Substitutions in a minibinder against a WXG100 protein

The target was a WXG100 family type VII secretion target protein from Streptomycetaceae. Its site ran along its helices, where leucines, isoleucines and valines lay among histidines and charged residues, with a loop tryptophan near one end.

Target sequence: MSDMGISVTYSGLTTAADGIGTSAQHIASHLEDVKQHVNRVVATWEGAAKEAYAPKQAEWNRHAAHLHETLLKVEKAVREAAEHYHHTDKRNADRWR

Starting binder, 74 residues in two helices: DLEELLIKFLFDYEAIMAIFYDAKEIMKDDSEEADKFVHKIKKFHKDAKKVLDEMDKILEEFEEREEKKKKEKK

Here is the predicted structure of the unmutated complex.
């Protein structure tokens, strides 16, 4: 007799993976919007303040790209976990029928 | 490893927030511009928190499934 908890766990993990992927896209969009905002503000600056910002923007770009990569890896890891539970559950159910 | 990825996510999140606070300090002489900047940071924070909450729930589900497997064996 199949356990509905196993089927819900597969569906729950795939839903969570989809949600994480969507959030990754929103986060990337917000970080790009912030970047463009700062660029517009800095474009109006002159002298030392403008020069002081360039290293900060480079550091920010590196962390933003790395964060996006990490979120994509999280989505993949969660989706692979869902597939693992799906295949294991299906094999056990087949043995009973 | 999802726990390892959570730690990496938190590391980058904190680094980005620190840079945001530095950038806000640069804008301190224009309170209206600083407010617009903070609003964009809040949007980032809201979505980042949503991801953190999802990962916590997933880790709890994994923990609960492992405990059930131990109790159901034989």
């Amino acid at each position: 007799m199949s356990d509905m908890g196993i089927s819900v766990t597969y569906s729950g993990l795939t839903t969570a993976a989809d949600g994480i992927g969507t959030s990754a896209q929103h986060i990337a969009s917000h970080l790009e919007d912030v970047k463009q905002h700062v660029n517009r503000v800095v474009a109006t600056w002159e002298g030392a303040a403008k020069e002081a910002y360039a290293p900060k923007q480079a550091e920010w770009n590196r962390h933003a790209a790395h964060l996006h990569e990490t979120l994509l890896k999280v989505e993949k890891a969660v989706r692979e976990a869902a597939e693992h539970y799906h295949h294991t559950d299906k094999r056990n159910a087949d043995r009973w029928r | 490893d999802l726990e390892e990825l959570l730690i990496k996510f938190l590391f980058d999140y904190e680094a980005i927030m620190a840079i945001f606070y530095d950038a806000k300090e640069i804008m301190k002489d224009d309170s209206e511009e600083a407010d617009k900047f903070v609003h964009k940071i809040k949007k980032f924070h809201k979505d980042a928190k949503k991801v953190l909450d999802e990962m916590d729930k997933i880790l709890e589900e994994f923990e609960e499934r492992e405990e059930k497997k131990k109790k159901e064996k034989k």

All structures and binding outcomes here were computed, and none was measured in a laboratory. Each candidate was made from the running best, initially the starting binder, and compared with it.

With phenylalanine 44 to methionine engineered into the second helix, the target was predicted to find the binder a looser partner. The ring had rested against target Ile27, Leu31 and Leu67, and the candidate had no reliable placement. This hydrophobic patch may have needed a rigid ring more than a flexible chain.

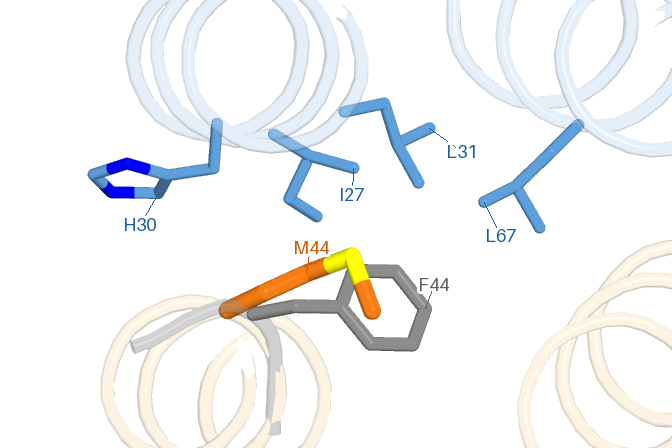
Phenylalanine 44 to methionine near target Ile27, Leu31 and Leu67, with the old side chain gray, the new one orange and target residues blue. Throughout, dashed lines are the polar contacts of just the one model drawn; only those that persist from model to model count as bonds in the text.

Lysine 40 to methionine left the modelled hold on the target far looser. The lysine had lain along target Asp33, Val34 and His37, and without it no dependable complex emerged. Methionine has similar length but no charge, suggesting that this partly polar surface suited a charged tip, despite nearby target Arg40.

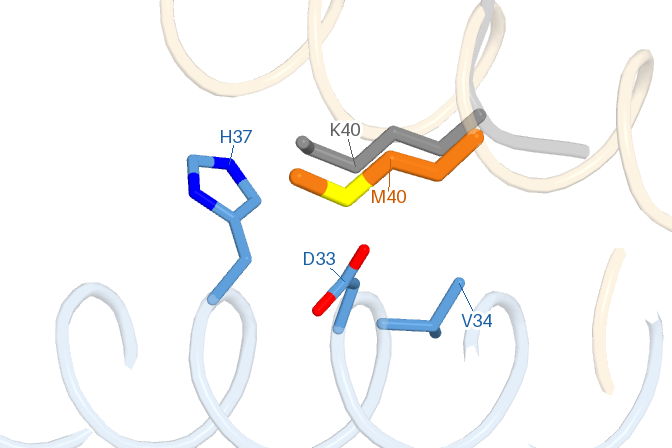
Lysine 40 to methionine beside target Asp33, Val34 and His37.

For isoleucine 26 to arginine, at the end of the first helix, the predicted call was far better. Both side chains touched target Trp45, but arginine can set a flat, positive group against an aromatic ring, a plausible advantage. Elsewhere, binder Asp12 gained a hydrogen bond to the backbone of target Leu67, while binder Asp22 lost its salt bridge to target Lys56. This candidate became the running best.

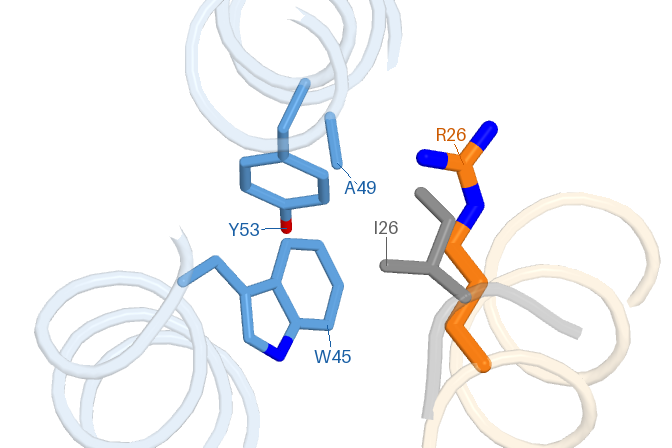
Isoleucine 26 to arginine near target Trp45 and Tyr53.

Relative to the running best, arginine 26 to tyrosine with lysine 68 to histidine was predicted to bind worse. Tyrosine kept the contact with target Trp45 and added target Tyr53, while binder position 68 made no lasting contact in either form. The lost charge at 26 may have outweighed the extra packing, though the substitutions were not separated.

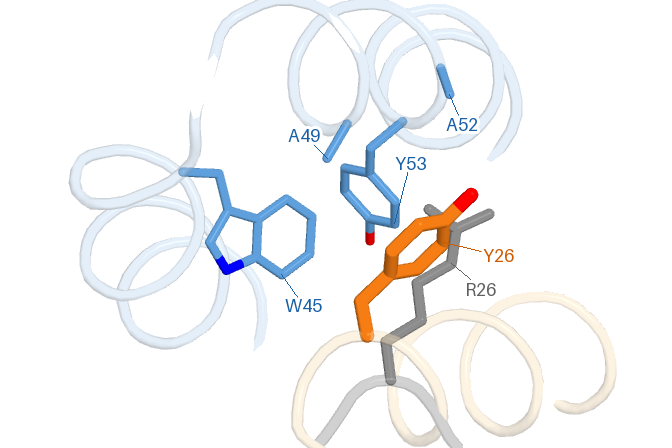
Arginine 26 to tyrosine near target Trp45 and Tyr53.

Given phenylalanine 20 to arginine in the first helix, the target was expected to find an essentially unchanged partner. The ring had met target Leu31, Val34 and Trp60, whereas arginine only grazed Trp60. New packing by binder Ala23, Met27 and Ile41 may have compensated. The running best stayed.

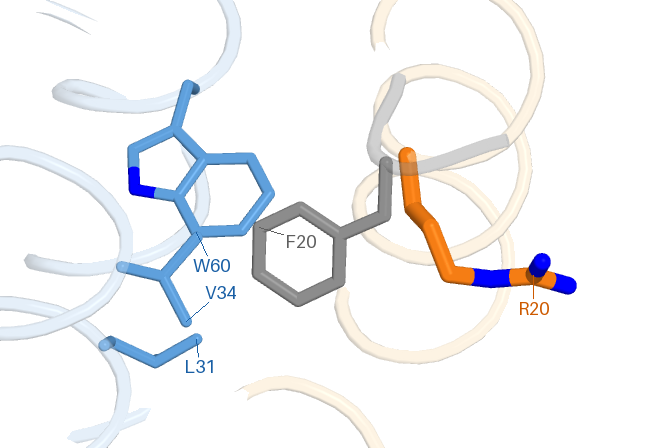
Phenylalanine 20 to arginine near target Leu31, Val34 and Trp60.

Phenylalanine 37 to tryptophan with arginine 65 to valine made the computed hold far looser. The larger ring kept target His37 and Val38 but lost Val34, and the short valine scarcely reached target Tyr85, where arginine had rested. Binder Ile16 also lost packing. Either substitution could have spoiled the fit.

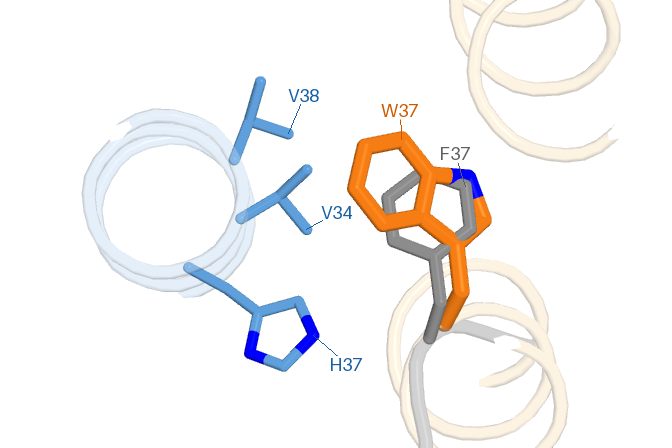
Phenylalanine 37 to tryptophan against target Val34, His37 and Val38.

The predicted call on aspartate 22 to isoleucine with arginine 26 to isoleucine was far worse. Binder Ile22 lay against target Lys56, which aspartate had only brushed, and binder Ile26 still met target Trp45. The contacts alone did not explain the drop, but it fitted the earlier advantage of arginine over isoleucine at 26.

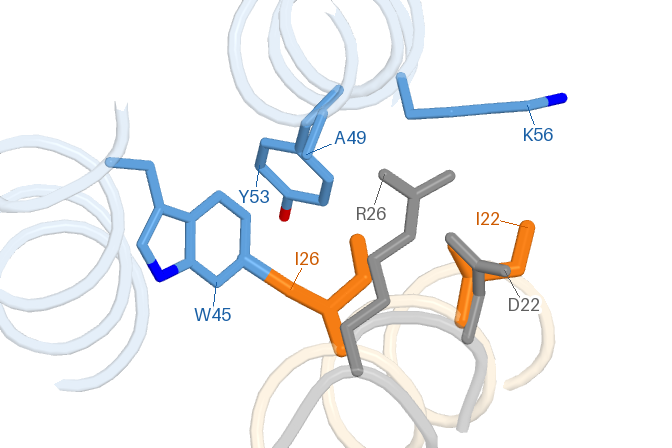
Aspartate 22 to isoleucine and arginine 26 to isoleucine near target Lys56 and Trp45.

Against the running best, lysine 8 to threonine with lysine 40 to asparagine probably bound worse, by prediction. Binder position 8 traded target His66 for Thr70. Asparagine kept only target Val34, giving up His37 and the salt bridge that lysine by then made with target Asp33. Shorter reach at 40 was a plausible cause, though not isolated.

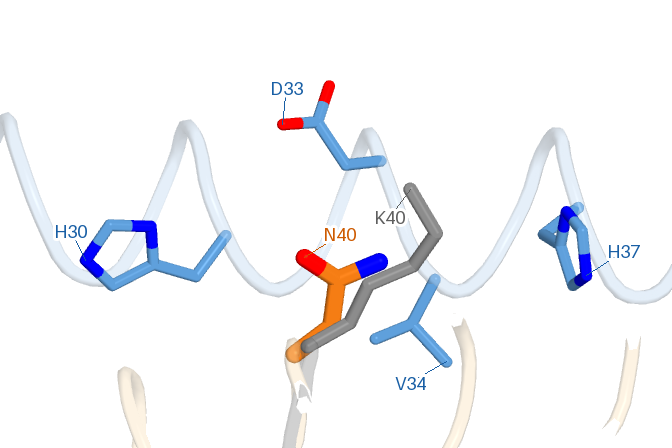
Lysine 40 to asparagine near target Asp33, Val34 and His37.

When isoleucine 19 to lysine and aspartate 22 to asparagine were introduced, the target was predicted to find a far looser partner. Isoleucine had covered target Glu59 and Trp60, aspartate had been marginal, and the candidate could not be placed with confidence. A charge may have been a poor replacement for branched hydrocarbon against the tryptophan, even with a glutamate close by.

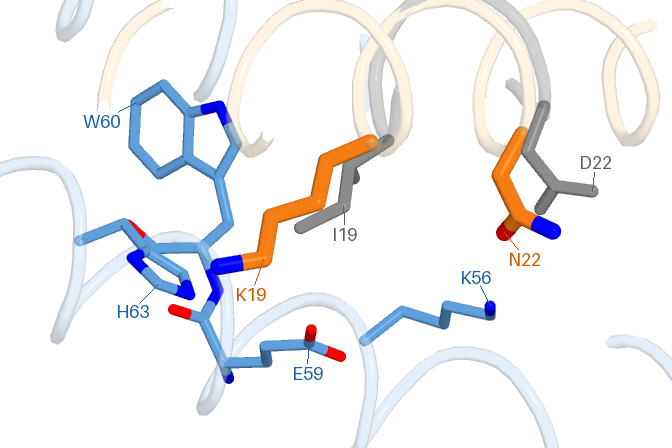
Isoleucine 19 to lysine and aspartate 22 to asparagine, laid onto the earlier pose near target Lys56, Glu59 and Trp60.

Lysine 40 to phenylalanine with glutamate 61 to lysine left the modelled hold far looser, with no trustworthy binding arrangement. Binder Glu61 had only skimmed target Thr9 and Leu13. The ring at 40 could not pair with target Asp33 and, like methionine, may have been too nonpolar there, although the charge reversal at 61 could have contributed.

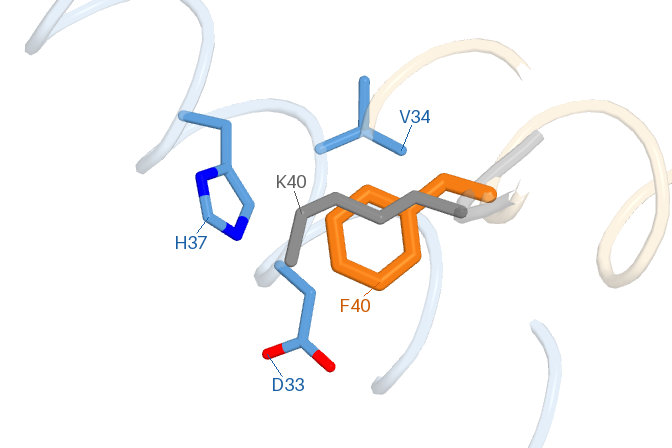
Lysine 40 to phenylalanine beside target Asp33, Val34 and His37.

Isoleucine 16 to leucine with phenylalanine 20 to aspartate drew a predicted call of far worse. Binder Ile16 had nestled among target Leu31, Trp60, His63, Ala64 and Leu67, and the candidate's position was uncertain. Leucine's different branching may have fitted badly. Alternatively, short aspartate may have trapped a charge against hydrophobic residues, where the longer arginine could reach water.

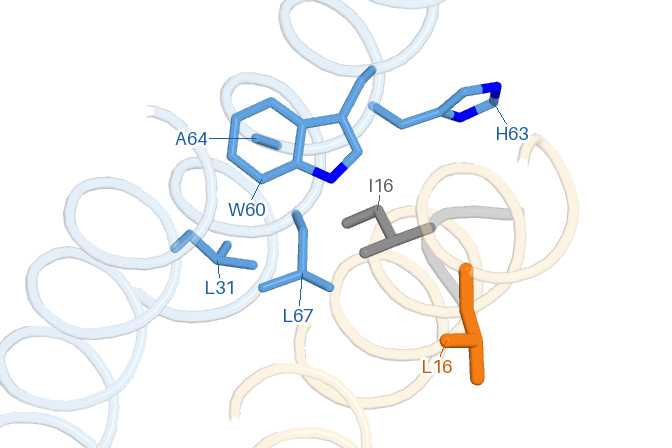
Isoleucine 16 to leucine, laid onto the earlier pose among target Leu31, Trp60, His63 and Leu67.

Compared with the running best, aspartate 47 to proline was predicted to bind about the same. Proline gave up a hydrogen bond to target His30, kept Ile27 and added His26. The new packing may have offset both that loss and proline's usual strain in a helix. It was not carried forward.

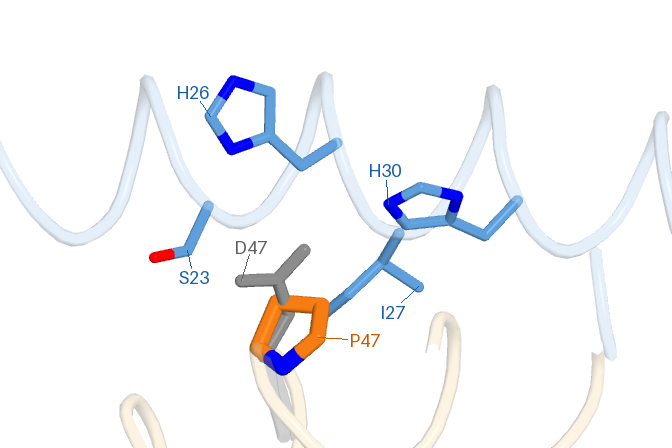
Aspartate 47 to proline near target His26, Ile27 and His30.

With phenylalanine 9 to leucine and aspartate 47 to glutamate built in, the target was predicted to find a tighter partner. Leucine kept target Leu67 and Leu71 and added Thr70. Glutamate, one carbon longer than aspartate, exchanged the hydrogen bond to target His30 for bonds to Ser23 and His26, while staying against Ile27. Binder Phe44 also regained target Leu67. Neither substitution could be credited alone, and both entered the running best.

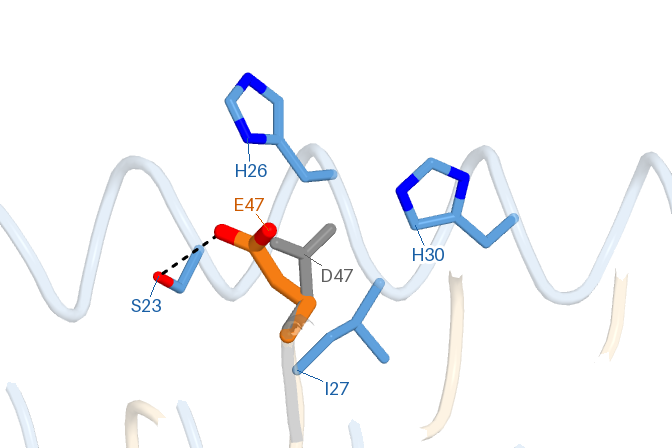
Aspartate 47 to glutamate near target Ser23, His26, Ile27 and His30.

Lysine 36 to glutamate left the computed hold about as it was. Either side chain leaned on target His37, so charge seemed to matter little here. Binder Lys40 lost its salt bridge to target Asp33, suggesting that this bridge alone did not account for lysine's value. The running best kept Lys36.

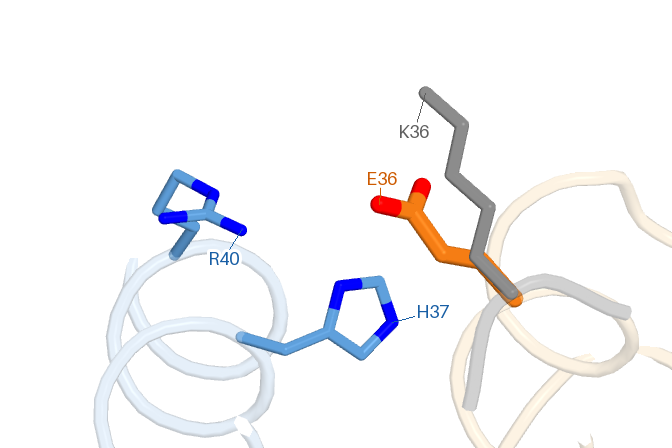
Lysine 36 to glutamate near target His37 and Arg40.

For glutamate 33 to aspartate with phenylalanine 44 to tyrosine, the predicted call was far worse, and no convincing complex formed. Binder Glu33 had hydrogen-bonded to target His37 and touched Val41, which a shorter chain might struggle to do. Tyrosine added a hydroxyl where the ring had faced target Ile27, Leu31 and Leu67.

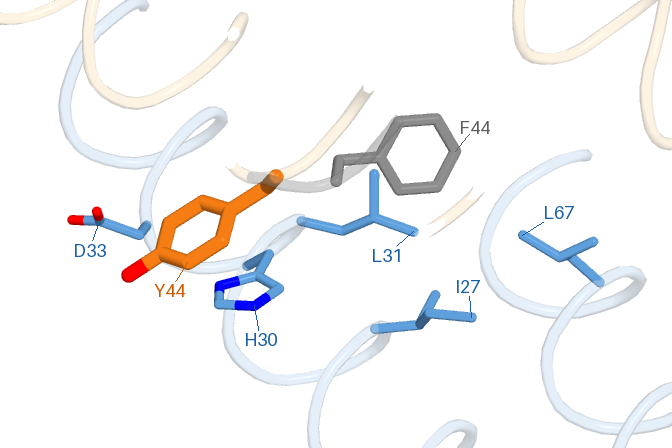
Phenylalanine 44 to tyrosine, laid onto the earlier pose near target Ile27, Leu31 and Leu67.

Relative to the running best, phenylalanine 44 to tyrosine alone was expected to bind far worse. The binder sat differently, with tyrosine against target Lys73 and Val74 instead of the original hydrophobic patch. That patch probably could not accommodate the hydroxyl, which may also have sufficed to undo the preceding candidate.

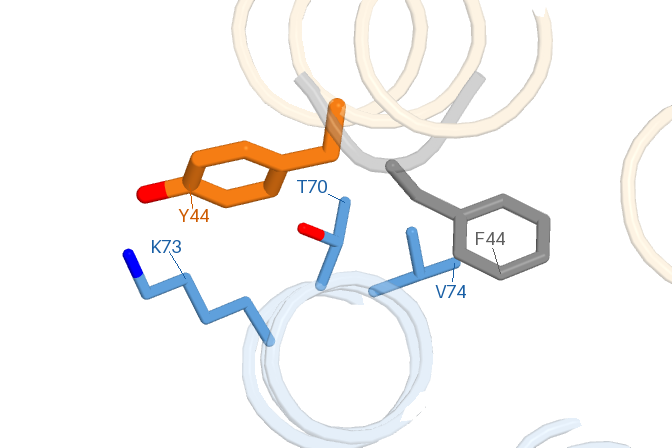
Phenylalanine 44 to tyrosine near target Thr70, Lys73 and Val74, with the old binder laid onto the new pose.

The best design overall carried phenylalanine 9 to leucine, isoleucine 26 to arginine and aspartate 47 to glutamate. It was predicted to bind far better than the starting binder, with a confidently modelled interface.

Final sequence: DLEELLIKLLFDYEAIMAIFYDAKERMKDDSEEADKFVHKIKKFHKEAKKVLDEMDKILEEFEEREEKKKKEKK

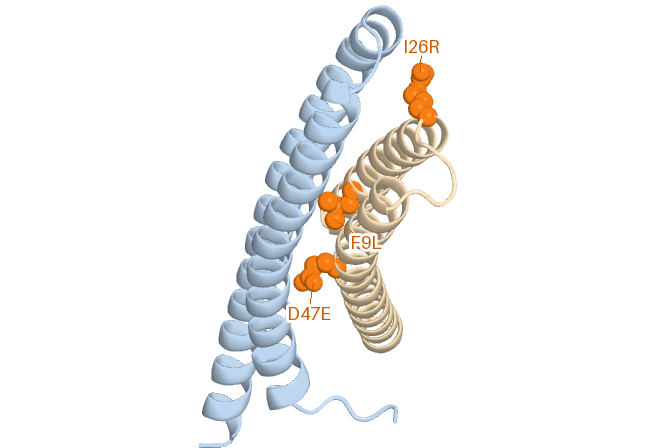
The whole final complex, with the target pale blue, the binder pale orange and side chains differing from the start as orange spheres.

For this target, the predictions favored a hydrophobic center with long, charged side chains around it. The clearest preferences were binder Phe44 on target Ile27, Leu31 and Leu67, binder Arg26 on target Trp45, and binder Lys40 along target Asp33, Val34 and His37. Paired substitutions gave less direct support to the hydrophobic binder residues Leu9, Ile16, Ile19 and Phe37, and to binder Glu47 reaching target Ser23 and His26. Binder Asp12 hydrogen-bonded to target His63 and His66 but was never varied.

The predictions argued against a flexible or hydroxyl-bearing replacement at binder position 44, an uncharged one at 40, and giving up arginine at 26. They tolerated arginine at 20, glutamate at 36 and proline at 47, so touching the target did not by itself make a side chain essential.